# Side-chain substitutions in a minibinder against an IrrE N-terminal-like domain-containing protein

The starting design is a 65-residue minibinder with two helices joined by a loop, and its position on the target cannot be predicted with confidence. The target is an IrrE N-terminal-like domain-containing protein, of which the sequence shown may be one domain. None of these binders has been made or tested, so all structures and binding effects are predictions.

Target sequence: MVKTVNILGTEYRIEVHKRSEDECMRKNGADGYCSDDGKLIVIADTSEKESFPDMTDIEQSAYRKRLLRHEITHAFLDESGLQHCSSVPMGAWARHEEMVDWIAIQFPKIMKAFQEVGAL

Starting design: SWIEGLSEAQTLAEIARASSRLIRLFFALVYDTTGDLERLIAEIEQTRQLIRELRDHYQREFENQ

Folding the sequences together gives this model.
């Protein structure tokens, strides 16, 4: 069954792809991505030996959870309209009050999303 | 409460301190691989509440109309 997660009222699909077979991951050197237009989160299958040859079961599980948290956080930023804000510490999102407010308001919803996908 | 005794300058300083802590804690949670997530979540919730209380104090005592 394909997992889904609620991001601020929008349903995103979550797919697990082999890194060796996903062109977006290979092209960008990434282990996951979030497609705003597609309402899709993709993470790498951390059990794929070709891509992750030295991971124990515990490390595979921990990294999968971190990938989910990372990409879900991107989805929340995208749905909040913040994906194009600068991420440098002193850049545009250096208006730290706005980042603090975003965290303070969205944290319960972000935690619920993490719980729904088993990323805690 | 210790918040009720804060001056305007002290209140702003405490807000800045708690704000920096909230940002650090949130990204520590997002990037964590150690599995100590319950403590991080609790500290984030405590810090969120502290910021609300400090901002409420500031608004009540020091903001003019």
């Amino acid at each position: 069954m394909v997992k889904t997660v609620n991001i601020l009222g929008t349903e995103y699909r979550i797919e697990v792809h082999k890194r060796s077979e996903d062109e977006c991951m290979r092209k960008n050197g990434a282990d996951g991505y979030c497609s705003d237009d597609g309402k899709l989160i993709v993470i790498a299958d951390t059990s794929e030996k070709e891509s992750f040859p030295d991971m124990t079961d515990i490390e595979q599980s921990a990294y999968r959870k971190r990938l989910l948290r990372h990409e879900i956080t991107h989805a929340f930023l995208d749905e909040s309209g913040l994906q194009h804000c600068s991420s440098v510490p002193m850049g545009a999102w250096a208006r730290h009050e706005e980042m603090v407010d975003w965290i303070a308001i969205q944290f319960p919803k972000i935690m619920k999303a993490f719980q729904e996908v088993g990323a805690l | 409460s210790w918040i009720e005794g804060l001056s305007e300058a002290q209140t702003l300083a405490e807000i800045a301190r708690a704000s920096s802590r909230l940002i650090r804690l949130f990204f520590a949670l997002v990037y964590d691989t150690t599995g100590d997530l319950e403590r991080l979540i609790a500290e984030i919730e405590q810090t969120r509440q502290l910021i609300r209380e400090l901002r409420d104090h500031y608004q009540r005592e020091f903001e003019n109309q």

Every substitution is in the binder. Each design is built from, and compared with, the best one so far, called the reference. At first this is the starting design.

## T33E

What happens when the loop threonine at position 33 becomes a negatively charged glutamate?

Result: Predicted binding is essentially unchanged. Neither version has a dependable placement on the target, so no partner can be assigned to the new charge. The reference keeps T33.

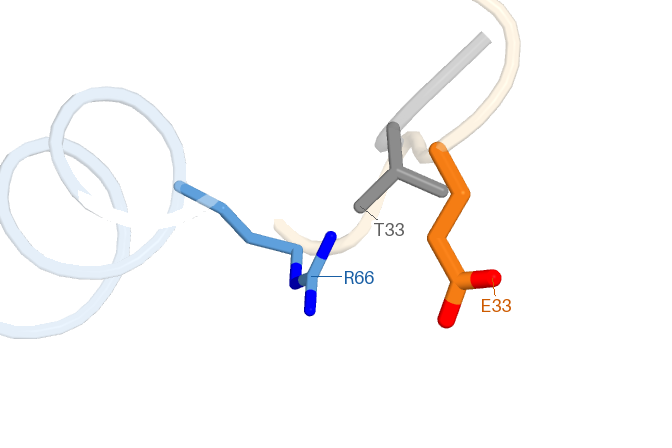
Close-up of T33E, with the old side chain in gray, the new one in orange and target residue R66 in blue. Here and below, any dashes link polar atoms that lie close in one sampled model; the text follows the consensus of the predictions, so the two can differ.

## L29M

How does the design fare with methionine in place of L29, in the first helix?

Result: There is no appreciable change in predicted binding. The two residues are hydrophobic and similar in size, which may explain the tie, but the binder's position is uncertain with either. The reference stays.

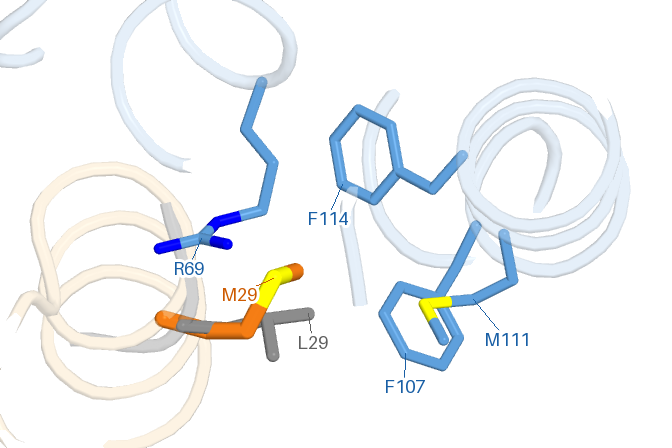
L29M with target residues R69, F107, M111 and F114.

## R55K

Does it matter whether position 55, in the second helix, carries arginine or lysine?

Result: Predicted binding stays about the same. The reference has no reliable contacts to compare, while the new K55 forms a modelled salt bridge with target D101. Both side chains are positive, so lysine may offer little that arginine cannot. R55 is retained.

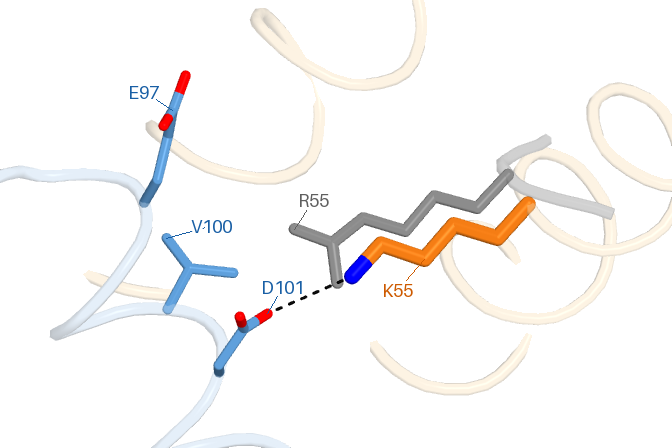
R55K with target residues E97, V100 and D101.

## L29W and V30I

What follows from enlarging two neighbors in the first helix, L29 to tryptophan and V30 to isoleucine?

Result: The pair leaves predicted binding roughly level. The binder lacks a clear docking position both before and after, so extra hydrophobic bulk here brings no identifiable contact. Neither substitution is carried forward.

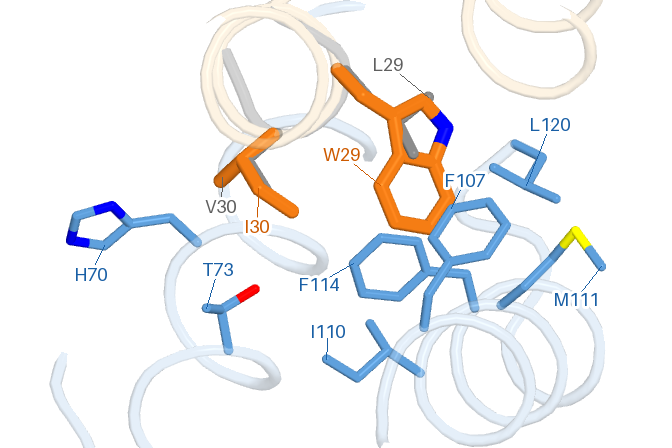
L29W and V30I with target residues including H70, T73, F107, M111 and F114.

## L37M

How does exchanging L37, early in the second helix, for methionine affect the design?

Result: Predicted binding is about as strong as before. A branched hydrophobic side chain becomes a more flexible one, and the placement remains unresolved. The reference keeps its leucine.

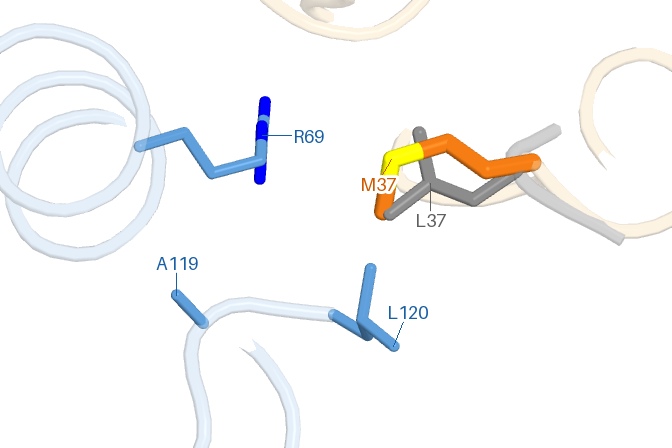
L37M with target residues R69, A119 and L120.

## L22A

What is the effect of shortening L22, in the first helix, to alanine?

Result: Predicted binding is reduced. Alanine removes most of leucine's nonpolar surface, which may be needed for packing, although neither design is placed well enough to show a lost contact. L22 stays.

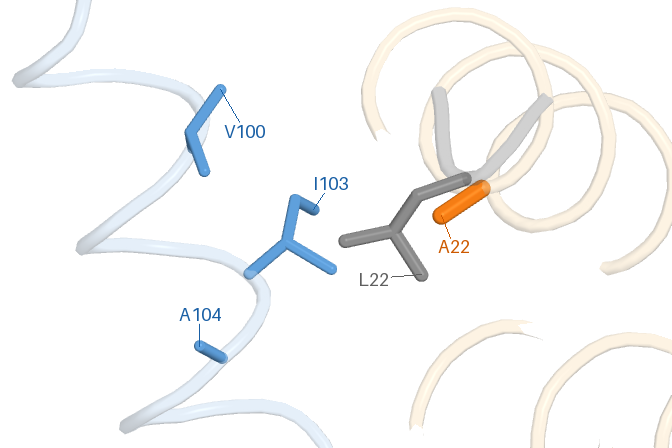
L22A with target residues V100, I103 and A104.

## F26D and L29E

How does the design respond when F26 becomes aspartate and L29 becomes glutamate, about a turn apart in the first helix?

Result: Predicted binding is weaker. There are no trustworthy contacts on either side of the comparison. Two negative charges plausibly disrupt a hydrophobic face of the helix, but their separate effects are unknown. Both are dropped.

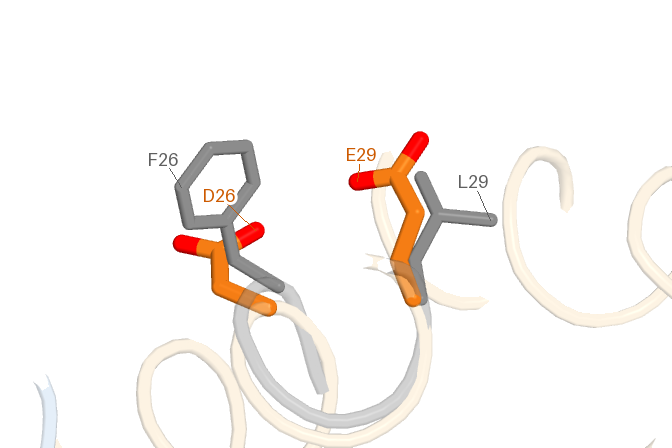
F26D and L29E, with the old binder superimposed on the new pose and no target residue near enough to draw.

## E38A

What does replacing E38, in the second helix, with alanine do?

Result: It leaves predicted binding practically unchanged. The docking is uncertain with or without the glutamate, and its charge seems to matter little in this background. The reference is not replaced.

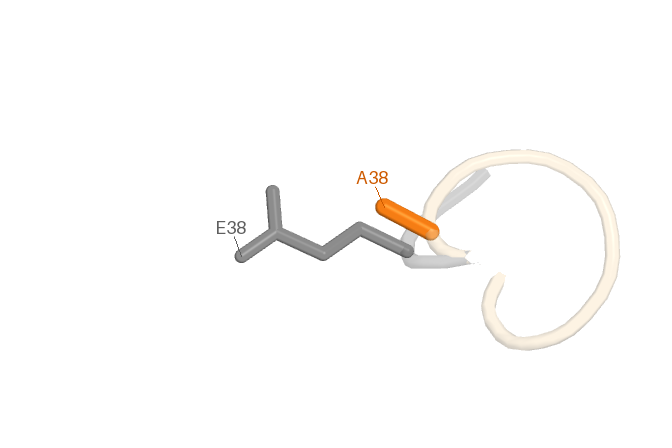
E38A, with no target residue close enough to be shown.

## V30E

What happens if V30, near the end of the first helix, becomes glutamate?

Result: This design has weaker predicted binding. Neither version settles into a reliable position. Since isoleucine is tolerated here alongside L29W, the site may prefer a nonpolar side chain to an acidic one. V30 remains.

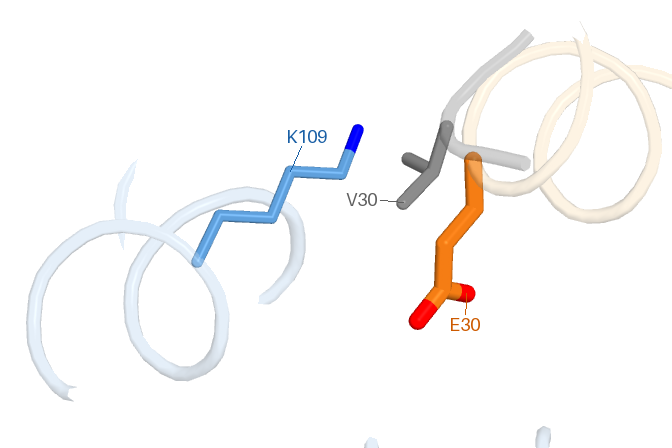
V30E with target residue K109, the old binder being overlaid on the new pose.

## I41W and I44L

How do two substitutions in the second helix, I41 to tryptophan and I44 to leucine, work together?

Result: Together they reduce predicted binding. Tryptophan adds a large ring and leucine moves a branch point, so either might disturb packing. With both placements in doubt, contacts cannot say which matters. The starting design is still the reference.

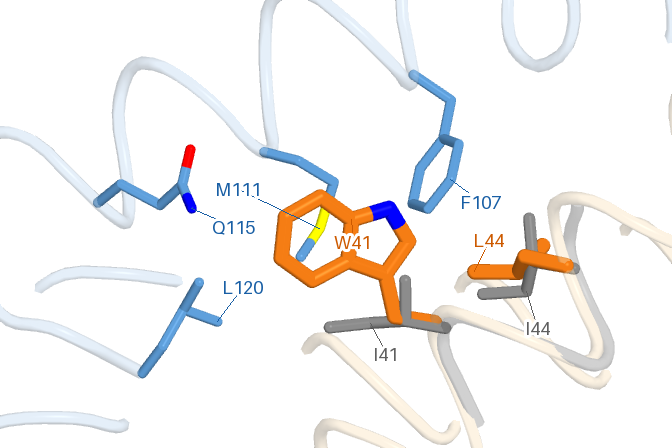
I41W and I44L with target residues F107, M111, Q115 and L120.

## R48I

What comes of replacing R48, in the middle of the second helix, with isoleucine?

Result: Predicted binding is greatly improved. The previously unsettled binder now takes a well-defined position, with its I48 resting against target A104 and F107. These helical residues offer a nonpolar surface, where burying arginine's charge would probably be costly and a compact hydrocarbon side chain can fit closely. This design becomes the reference.

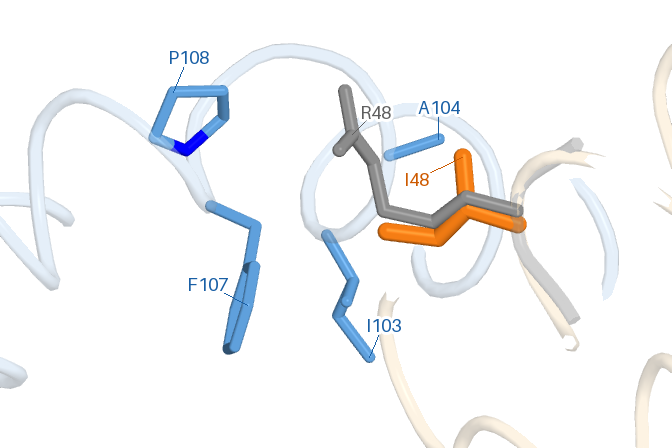
R48I with target residues I103, A104, F107 and P108.

## L22N

How does the new reference respond when L22, in the first helix, becomes asparagine?

Result: Predicted binding is much weaker. In the reference, binder L22 lies against target I103, and with asparagine the binder no longer has a reliable placement. Asparagine is near leucine in size but polar, while the earlier alanine is nonpolar but small. The two losses suggest that the site needs both bulk and hydrophobicity. L22 is kept.

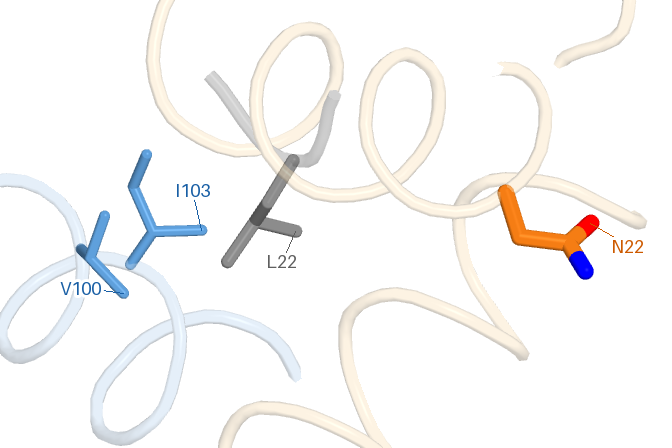
L22N with target residues V100 and I103, the variant being superimposed on the earlier design's pose.

## I41L

What is the effect of exchanging I41, in the second helix, for its isomer leucine?

Result: Predicted binding is sharply reduced. Binder I41 nestles among target F107, M111 and L120, whereas the leucine design cannot be positioned with confidence. Size and hydrophobicity hardly differ, so shape is the likely cause: isoleucine branches closer to the backbone. The earlier loss with I41W and I44L is compatible with that reading. I41 stays.

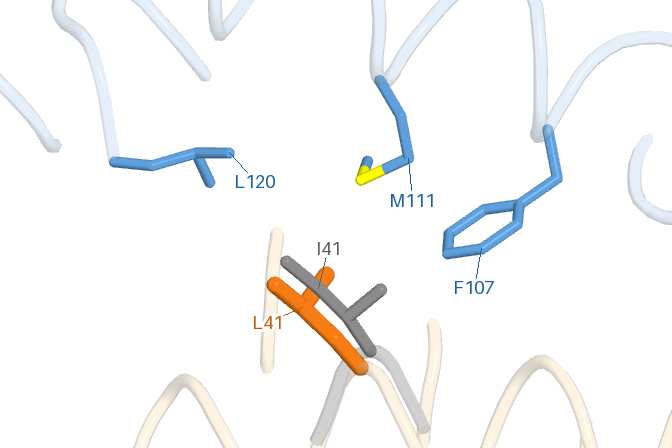
I41L with target residues F107, M111 and L120.

## R55L

What happens when R55, in the second helix, gives way to leucine?

Result: The substitution weakens predicted binding. Binder R55 forms a salt bridge with target D101, while leucine finds no consistent partner. Given the earlier tie with lysine, a positive charge seems to be what suits this site. Whether an arginine is worth trading for a hydrophobic residue appears to depend on what it faces. The reference keeps R55.

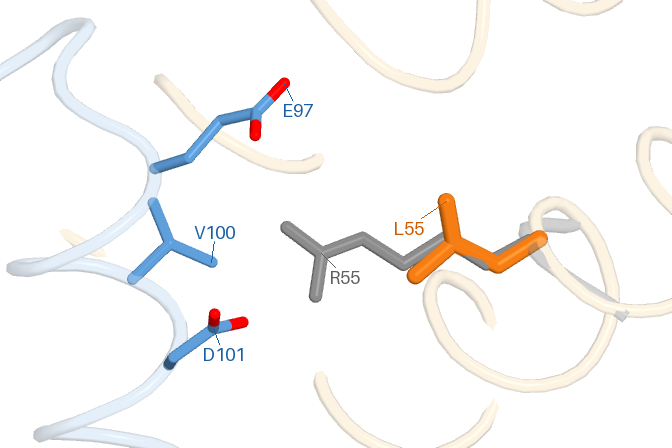
R55L with target residues E97, V100 and D101.

## Y31E

How does the design fare when Y31, at the end of the first helix, becomes glutamate?

Result: Predicted binding is stronger. The tyrosine leans on target H70 and forms a hydrogen bond to it. Glutamate also hydrogen-bonds to that histidine and, though it gives up the packing, adds a salt bridge and a backbone hydrogen bond with target R66. Pairing opposite charges probably accounts for the gain. Y31E joins R48I in the reference.

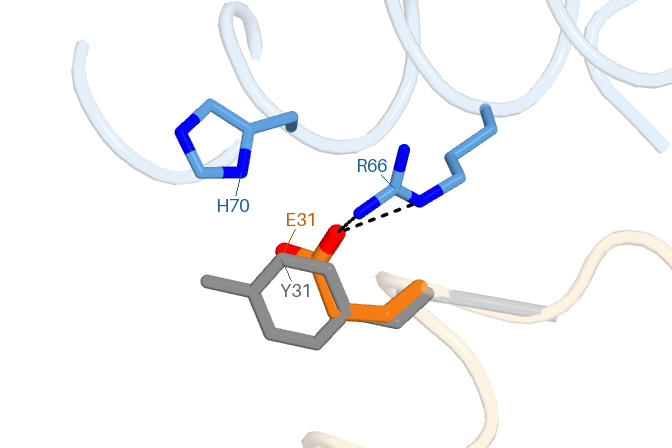
Y31E with target residues R66 and H70.

## L29M and L37V

What follows from combining methionine at position 29, in the first helix, with valine at position 37, in the second?

Result: Predicted binding is improved. Binder residue 29 keeps its backbone hydrogen bond to target R69, and its packing shifts from target F107 and M111 to M111 and F114. Binder L37 touches target R69 and L120, while the smaller valine touches only the latter. Nearby, binder E31 gains packing against target H70 and loses its backbone hydrogen bond to target R66.

The pair may let this end of the binder sit more comfortably. Neither substitution can be credited alone: L29M by itself is neutral in the starting design, and L37V is not tried separately. Both enter the reference.

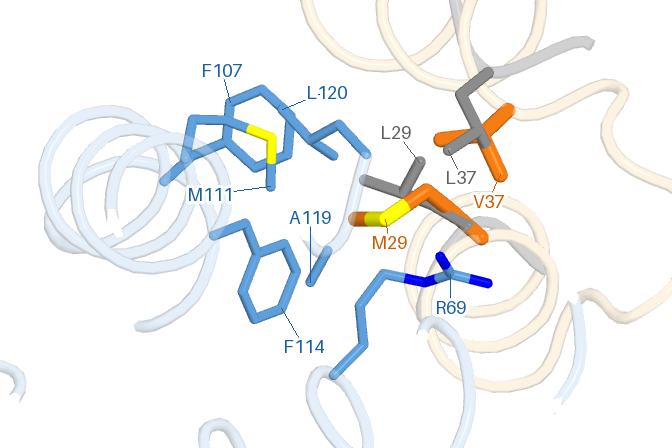
L29M and L37V with target residues including R69, F107, M111, F114 and L120.

## F26W and R52L

What happens when F26, in the first helix, becomes tryptophan and R52, in the second, becomes leucine?

Result: Predicted binding is far weaker. Tryptophan meets the same target residues as phenylalanine: T73, W102, I103, F107 and I110. Binder R52 only grazes target A104, and leucine there makes no lasting contact. Elsewhere, binder F27 picks up target M99, and binder E31 loses its packing against target H70.

These modest differences do not explain so large a loss. The bigger ring may crowd a site that phenylalanine already fills, but a cost from R52L cannot be excluded. Neither is kept.

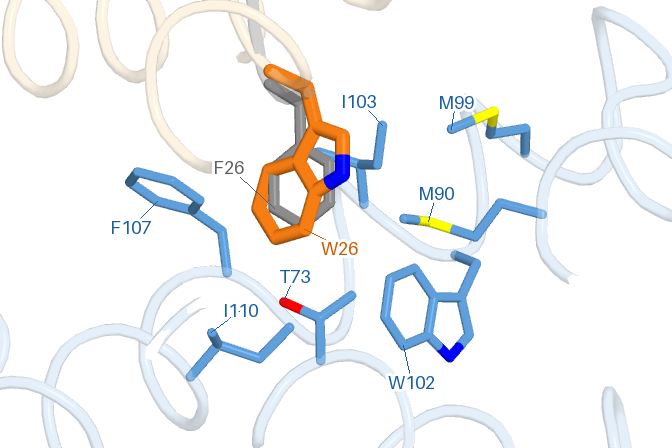
F26W with target residues including T73, M99, W102, I103, F107 and I110.

## R52H

How does histidine in place of R52, in the second helix, affect the design?

Result: Predicted binding is effectively unchanged. Arginine's faint contact with target A104 disappears, and histidine has no regular partner, so that contact probably contributes little. This points tentatively toward F26W in the previous loss, although histidine is no direct test of leucine. The reference stays.

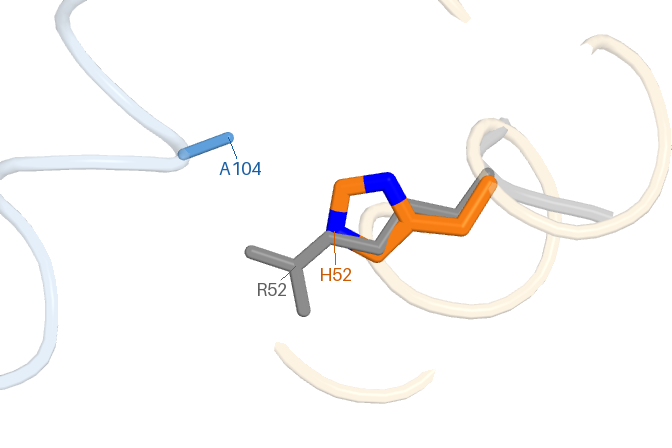
R52H with target residue A104.

## The final design

The best design overall carries L29M, Y31E, L37V and R48I. Its predicted binding is far stronger than that of the starting design, and its interface is modelled with confidence.

Final sequence: SWIEGLSEAQTLAEIARASSRLIRLFFAMVEDTTGDVERLIAEIEQTIQLIRELRDHYQREFENQ

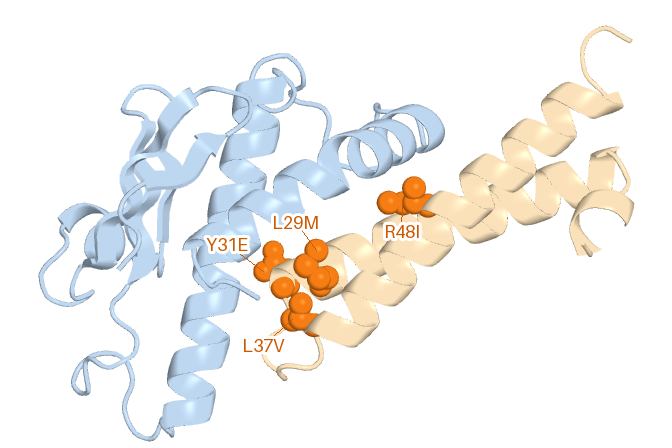
The whole final complex, with the target in pale blue, the binder in pale orange and the side chains that differ from the start as orange spheres.

## What this target wants from a binder

The predictions favor a hydrophobic face built from both binder helices. In the first, binder L22 covers target V100 and I103, and binder F26 sits among target T73, W102, I103, F107 and I110. Binder I23 and F27 extend this face, though neither is varied. In the second helix, binder I41, I44, E45 and I48 all meet target F107. Isoleucine in place of arginine at position 48 gives the largest predicted gain, and position 41 appears to need isoleucine's particular shape.

Near the binder's loop, the favored combination is M29, against target M111 and F114, with V37, against target L120. Binder M29, V30 and D32 also make backbone hydrogen bonds with target R69. On either side of the hydrophobic face, the predictions favor matched charges: glutamate at binder position 31 for target R66 and H70, and a positive side chain at binder position 55 for target D101.

The predictions argue against a small or polar residue at binder position 22, glutamate at 30, and leucine at 41 or 55. They also disfavor three pairs whose members are not tested apart: F26D with L29E, I41W with I44L, and F26W with R52L. Added hydrophobicity alone is not enough, and predicted binding seems to benefit when a side chain matches both the shape and the charge of the surface it faces.